Sequence edits in a minibinder designed against UDP-N-acetylglucosamine kinase

The target is UDP-N-acetylglucosamine kinase from Ktedonobacteria.

Target sequence: MLVKVFVLGRPGSGKTTAIHHLLKLARQSNFTALHMDDYRILHRMSQEDTRHIRFRTTAYGGFDVLDLSVFDTALHILEQQVQALANLEQDGIVTIEFARNDYWQALQQFSAGFLQDAYVFFVDADLDTCIDRIYQRIESSEVTNNHFVSDYIMRTYYDHDNWLYMCSHMNAHLRSEQQIYKEVRAFRNAGNLQALLDIIEDFAKQLFQREFQQTIIPQKVLTHA

Starting binder sequence: MRRRRLFPKFPLFFRAVAFVVNDPRLDRLERQFSRAAARGNVRAMLRYARRALRYLERLARSNRNYRHLVRRFRRFVRRLA

The predicted pose of the binder on its target:
């Protein structure tokens, strides 16, 4: 059984750190740990847009979206790709990563059946911190150009989003007969790495106990070998 | 662009595997497979799928997350033959 875990937040919010740690904990407990994002789908769409009608290329191998309808198309494709893997014979998780300024509208692009057994984790950080992290990633020797978002797009499209409203709304639905998601969590990433890792470990512990009836192996024991 | 009735699901599965693995060679093979599927060229589809399976088997020797993908992909290749 492949459990769906949405990991959402602005570019540079700390989603990559959260995802990496969650996948590591799953692998350490002998679960399949897969990751999918909409960026690679959008990137492929931008490469196919040879007339530059829907996308514009940017510095560092990135792209800007000119036609916002591609965001919805990418989420439809993302659901289809995750569902294509649903018949794997091993228990595990698939993390599903994207960023939008309107998560209410974005999550409505997925079928209700796809959402009703999913976990959701929001990672929030202030805009200037996100921008700084994006540029730090470019300057490192291991820059991934696939995740560059320009300062302009960060300050216009990603300046605000509705993750806090979505957390309140989604949690209200969890308590009703109209339950859509299994669990919704959020974390304000103020730069304390250990706090982020601790909340991910608590989230993973509850998820693995609930879905697989398994206690995770503590990472600290493994790192002192 | 019109998808051929015979192969509506084959490019989707291969593409999902390629995106999960995130490997440039597997991505290239998937694109070649999808072009062959759009033309209805079953012989070319099978050739690219077999190359992808051999490469995925090599990746799975060092990454056990891919073992179940290899088993599922092997069944996928058999269905093409």
């Amino acid at each position: 059984m492949l459990v769906k875990v949405f990991v959402l937040g602005r570019p540079g919010s700390g989603k990559t750190t959260a995802i990496h740690h969650l996948l590591k904990l799953a692998r350490q407990s002998n679960f399949t740990a897969l990751h999918m994002d909409d960026y690679r789908i959008l990137h492929r769409m931008s490469q196919e847009d040879t007339r530059h009608i829907r996308f514009r290329t940017t510095a560092y191998g990135g792209f800007d979206v000119l036609d916002l309808s591609v965001f919805d198309t990418a989420l439809h494709i993302l659901e289809q790709q995750v569902q294509a893997l649903a018949n794997l014979e091993q228990d595990g998780i698939v993390t599903i990563e994207f960023a939008r300024n309107d998560y209410w509208q974005a999550l409505q692009q997925f079928s209700a059946g796809f959402l009703q057994d999913a976990y959701v984790f929001f990672v929030d950080a202030d805009l200037d911190t996100c921008i700084d992290r994006i540029y730090q990633r470019i300057e490192s020797s291991e820059v991934t150009n696939n995740h560059f978002v320009s300062d302009y797009i960060m300050r216009t499209y990603y300046d605000h989003d509705n993750w806090l409203y979505m957390c309140s709304h989604m949690n209200a639905h969890l308590r009703s007969e109209q339950q859509i998601y299994k669990e919704v969590r959020a974390f304000r990433n103020a730069g304390n790495l250990q706090a982020l890792l601790d909340i991910i470990e608590d989230f993973a512990k509850q998820l693995f106990q609930r879905e697989f009836q398994q206690t995770i192996i503590p990472q600290k024991v493994l790192t002192h070998a | 662009m019109r998808r051929r009735r015979l192969f509506p699901k084959f490019p989707l599965f291969f593409r999902a595997v390629a995106f999960v693995v995130n490997d440039p060679r597997l991505d290239r093979l998937e694109r070649q497979f999808s072009r062959a599927a759009a033309r209805g060229n079953v012989r070319a589809m099978l050739r690219y799928a077999r190359r992808a399976l051999r490469y995925l088997e090599r990746l799975a020797r060092s990454n056990r997350n891919y073992r179940h993908l290899v088993r599922r992909f092997r069944r996928f290749v058999r269905r093409l033959a």

All structures and outcomes described here are computed predictions, not measurements of binding.

The first variant carries A16E in the binder's first helix, where Ala16 rests against target Gln81 and Leu85. It ranks worse than the starting design, which remains the parent sequence. No reliable bound structure emerges, probably because a long, charged side chain fits poorly in a tight spot beside a leucine.

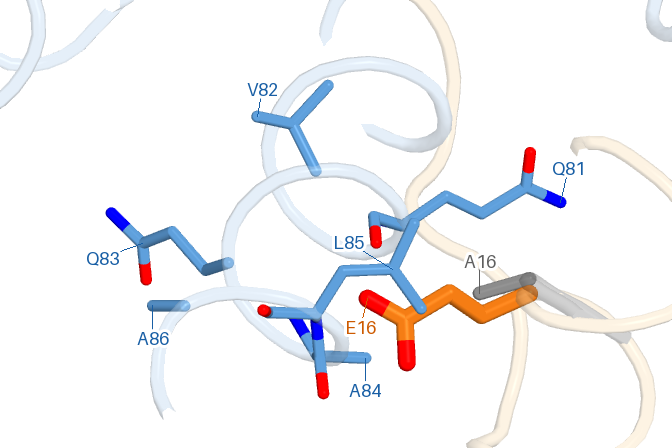
A16E overlaid on the parent's pose near target Gln81 and Leu85, with the old side chain in gray, the new one in orange and target residues in blue. Here and below, any dashes link polar atoms that lie close in one sampled model; the text counts only contacts that most of the models share.

P11Q replaces a first-helix proline that makes no consistent target contact. This variant ranks far better and becomes the parent sequence. Gln11 also stays clear of the target, but binder Phe13 now meets target Leu85, and binder Phe19 trades target Arg44 and Gln81 for Met36 and Asp37. Removing proline may let the helix form more regularly and settle differently.

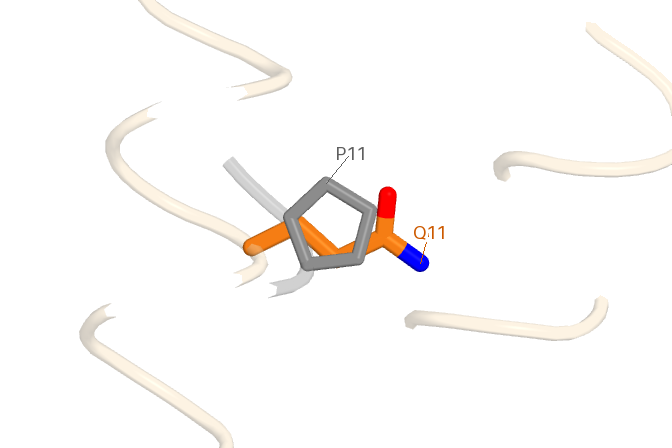
P11Q, with no target residue near enough to be drawn.

R72H alters the fourth helix, where Arg72 lies against target Asn87 and Leu88 and hydrogen-bonds to the Asn87 backbone. The ranking is essentially unchanged, and the edit is not kept. His72 retains only the Leu88 contact, suggesting that the hydrogen bond is dispensable.

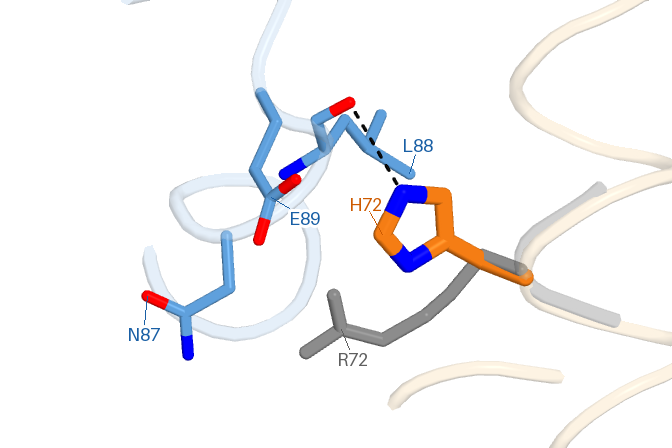
R72H beside target Asn87 and Leu88.

F13Y/A16E/R72D changes binder residues that touch target Leu85 (Phe13), Gln81 and Leu85 (Ala16), and Asn87 and Leu88 (Arg72). The combination is predicted to diminish binding sharply and is dropped. Its placement on the target is uncertain. A16E, already unfavorable alone, is a plausible contributor, but the other edits may share responsibility.

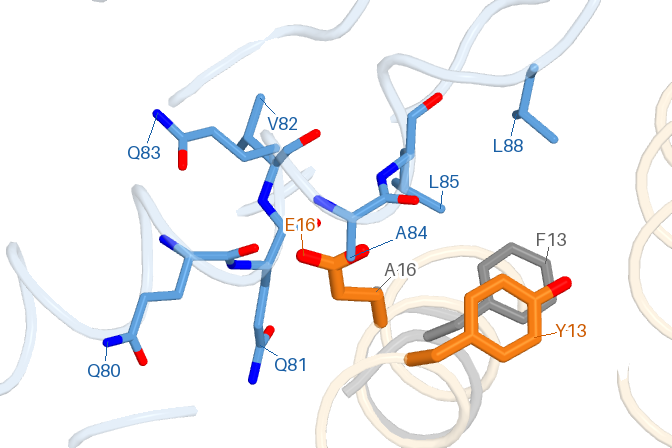
A16E and F13Y overlaid on the parent's pose near target Gln81, Ala84, Leu85 and Leu88.

In F19S, the binder gives up a first-helix ring that contacts target Met36, Asp37, Arg40 and Ile41, at a position that also forms a backbone hydrogen bond with Arg40. The variant ranks better and is adopted as the parent sequence. Ser19 only grazes target His35, Met36, Arg40 and Gln81, while binder Leu12 gains contact with Gln81 and binder Ser34 hydrogen-bonds to Arg44. Despite its many contacts, the ring may have kept neighboring residues from seating well.

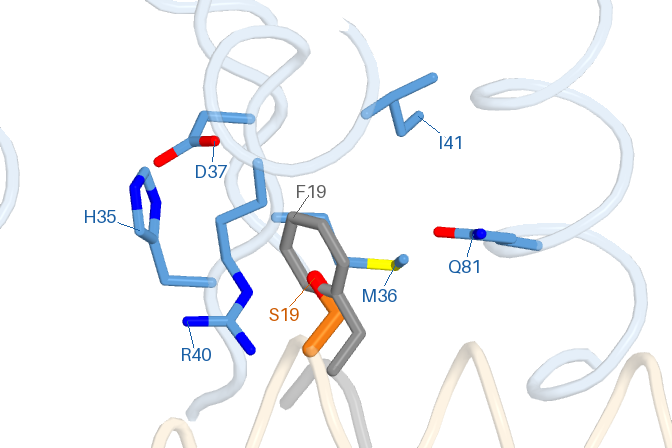
F19S among target Met36, Asp37, Arg40, Ile41 and Gln81.

The next edit, V20N, replaces a first-helix valine that sits on target Leu34 and Met36. It ranks far worse and is discarded. The binder has no dependable modelled position, consistent with the cost of pressing a polar amide onto a hydrophobic strand surface.

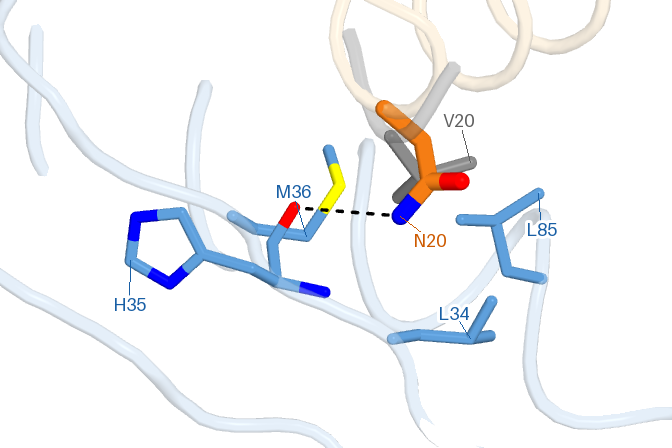
V20N near target Leu34, His35, Met36 and Leu85.

F13I/S19E/N65L involves Phe13, which contacts target Leu85; Ser19, which brushes the area around target Met36 and Arg40; and fourth-helix Asn65, which hydrogen-bonds to the target Ala33 backbone. Predicted binding falls steeply, so the parent sequence stands. No trustworthy complex is obtained. Leucine cannot supply the asparagine's side-chain hydrogen bond, and glutamate may crowd position 19, but these effects cannot be separated.

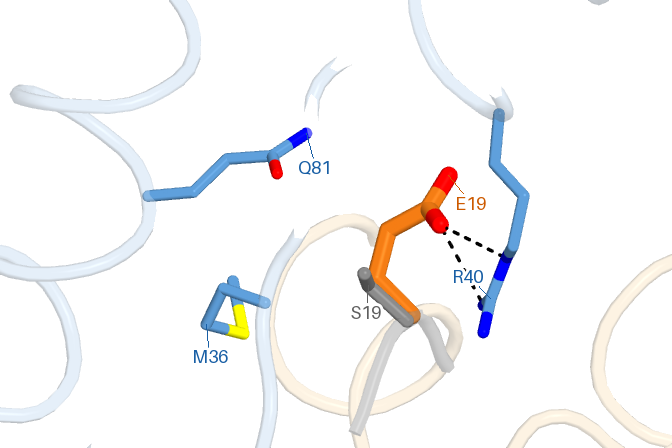
S19E near target Met36, Arg40 and Gln81.

L12F enlarges a first-helix residue that lies across target Gln80, Gln81 and Ala84. The variant ranks far worse and is set aside. Phe12 touches only Gln80, and binder Phe13 loses target Leu85. A rigid aromatic ring may be too bulky here, dislodging its neighbor from the target helix.

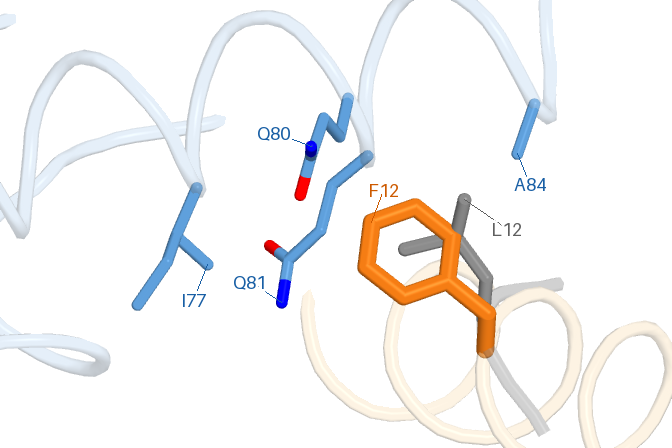
L12F beside target Gln80, Gln81 and Ala84.

L12R/E30G/L69I edits the same leucine, together with second-helix Glu30, which forms a salt bridge with target Arg44, and fourth-helix Leu69, which contacts target Leu88. A large loss of binding is predicted, and none of the edits is retained. The binding mode is unresolved. Glycine removes the salt bridge and may weaken its helix, while arginine adds bulk and charge at position 12, though no edit can be singled out.

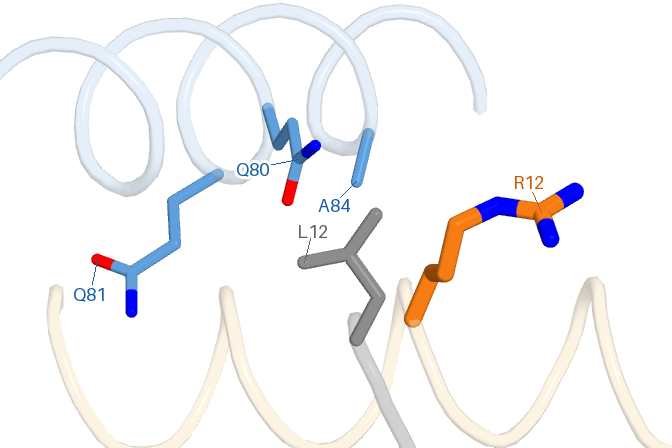
L12R near target Gln80, Gln81 and Ala84.

L12I/R15E/V20A falls entirely within the first helix. Leu12 contacts target Gln80, Gln81 and Ala84, Arg15 sits near the similarly charged target Arg44, and Val20 covers target Leu34 and Met36. Together the edits are predicted to boost binding, giving a new parent sequence. Ile12 keeps only Gln80, Ala20 keeps Leu34, and Glu15 forms a salt bridge with Arg44. Elsewhere, binder Ser19 settles on target Met36, and target Arg40 gains a salt bridge with binder Glu30 while losing its hydrogen bond to binder Asn22. Relief of charge repulsion is a reasonable explanation, although the variant does not isolate it.

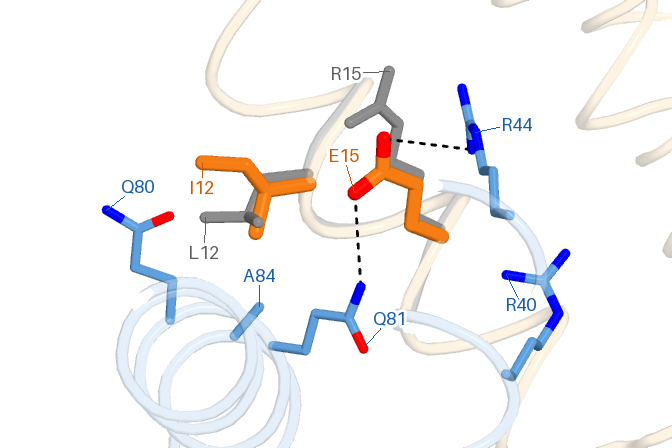
L12I and R15E with target Arg40, Arg44, Gln80, Gln81 and Ala84.

E15Q/A20N/F33Y changes Glu15, paired with target Arg44; Ala20, resting on target Leu34; and second-helix Phe33, which has no persistent target contact. This set ranks far worse and is not carried forward. Gln15 only skims Arg44 and Gln81, Asn20 keeps Leu34 and hydrogen-bonds to the target His35 backbone, and Tyr33 stays off the target. The bridge from binder Glu30 to target Arg40 also disappears. The earlier V20N result makes Asn20 a suspect.

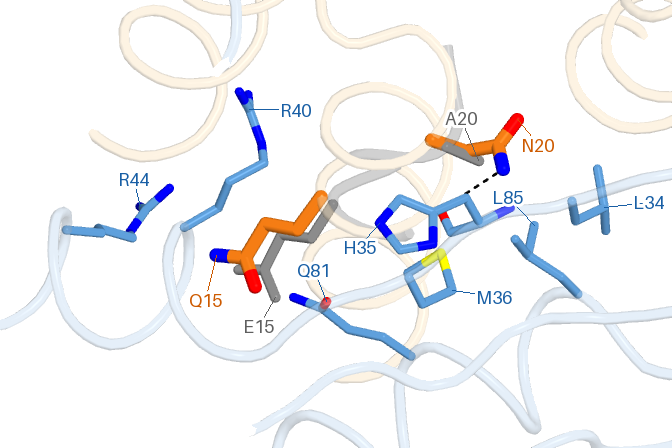
A20N and E15Q near target Leu34, His35, Arg44 and Gln81.

A20N alone tests the alanine that touches target Leu34. It is predicted to diminish binding greatly, leaving the parent sequence in place. Asn20 again contacts Leu34 and bonds to the His35 backbone, and binder Ser19 shifts from target Met36 to Arg40. Binder Leu69 loses target Leu34, and the Glu30 bridge to Arg40 breaks. The new hydrogen bond apparently cannot repay the burial of an amide and the disturbed packing around it.

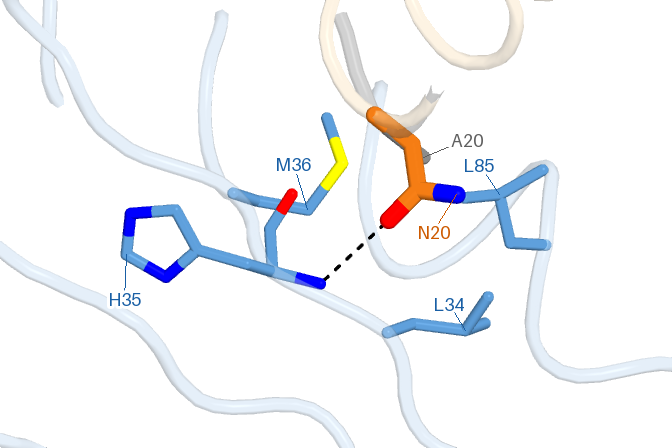
A20N beside target Leu34, His35, Met36 and Leu85.

P8Y replaces another first-helix proline with no lasting target contact. The variant ranks about level with the parent sequence and is not adopted. Tyr8 reaches target Gln80 only marginally, so removing a proline does not seem to help at every position.

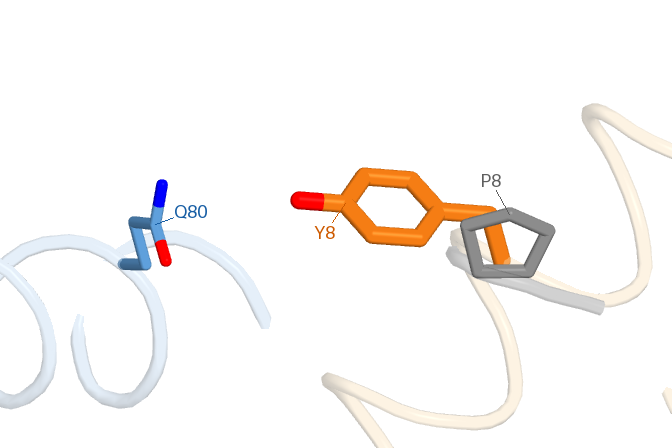
P8Y near target Gln80.

E15Q by itself neutralizes the binder glutamate paired with target Arg44. Predicted binding hardly moves, and Glu15 is kept. Gln15 lightly touches Arg44 and Gln81, while target Arg40 exchanges its bridge to binder Glu30 for a hydrogen bond to binder Asn22. Neither lost salt bridge therefore appears essential. If position 15 contributed to the earlier gain, removing the arginine probably mattered more than adding an acid.

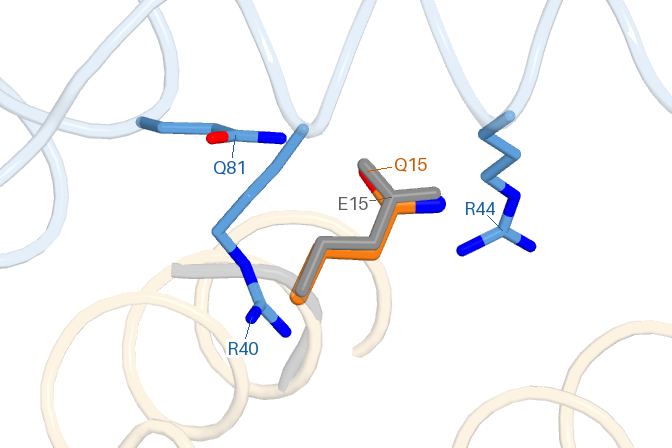
E15Q near target Arg40, Arg44 and Gln81.

A20Q puts a longer amide in place of the alanine on target Leu34. It ranks far worse, and the parent sequence is retained. Gln20 contacts target Leu34 and Leu85 and hydrogen-bonds to the His35 backbone. However, binder Ser19 leaves target Met36, Glu30 loses Arg40, and Asn65 loses its bond to the Ala33 backbone. As with asparagine, a polar group seems to disrupt this hydrophobic site despite making extra contacts.

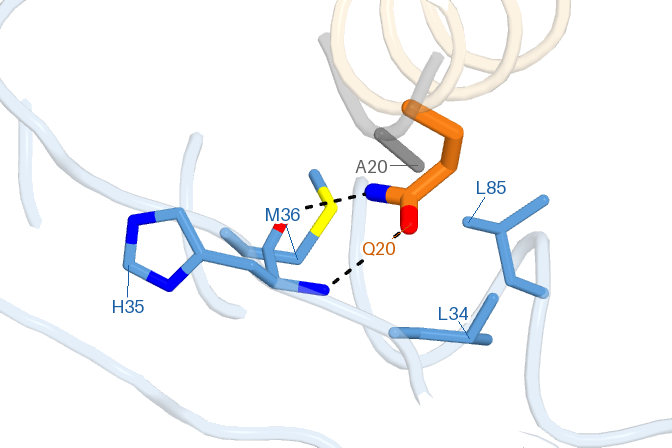
A20Q beside target Leu34, His35, Met36 and Leu85.

The best design overall carries P11Q/L12I/R15E/F19S/V20A. It ranks far better than the starting design, and its interface is predicted with confidence.

Final binder sequence: MRRRRLFPKFQIFFEAVASAVNDPRLDRLERQFSRAAARGNVRAMLRYARRALRYLERLARSNRNYRHLVRRFRRFVRRLA

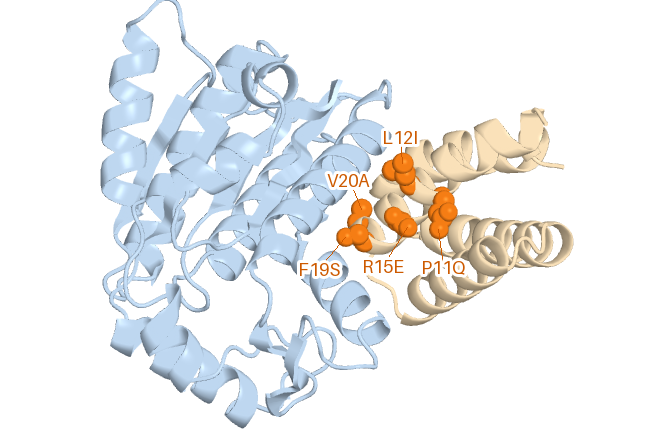
The final complex, with the target in pale blue, the binder in pale orange and side chains that differ from the start as orange spheres.

The predictions favor a first helix that fits closely against the target's Leu34 and Met36 strand and its Gln80 to Leu85 helical surface. Binder position 20 suits a small nonpolar residue, alanine or valine, and position 16 favors alanine over glutamate. Serine is preferred to phenylalanine at 19. Position 12 accepts leucine or, in the combination tested, isoleucine, leaving Phe13 on target Leu85. Glutamine is strongly favored over proline at 11, apparently through an indirect effect.

Around target Arg40 and Arg44, the best model places acidic and polar binder residues: Glu15, Asp27, Glu30 and Ser34, with neutral glutamine serving about equally well at 15. The fourth helix adds Asn65 on the target Ala33 backbone, His68 on Gln90, Leu69 on Leu34 and Arg72 on Leu88, although the first three are not tested individually and histidine is tolerated at 72. The predictions argue against amides at 20, glutamate at 16, phenylalanine at 12 and, more tentatively, a positive charge at 15 facing target Arg44.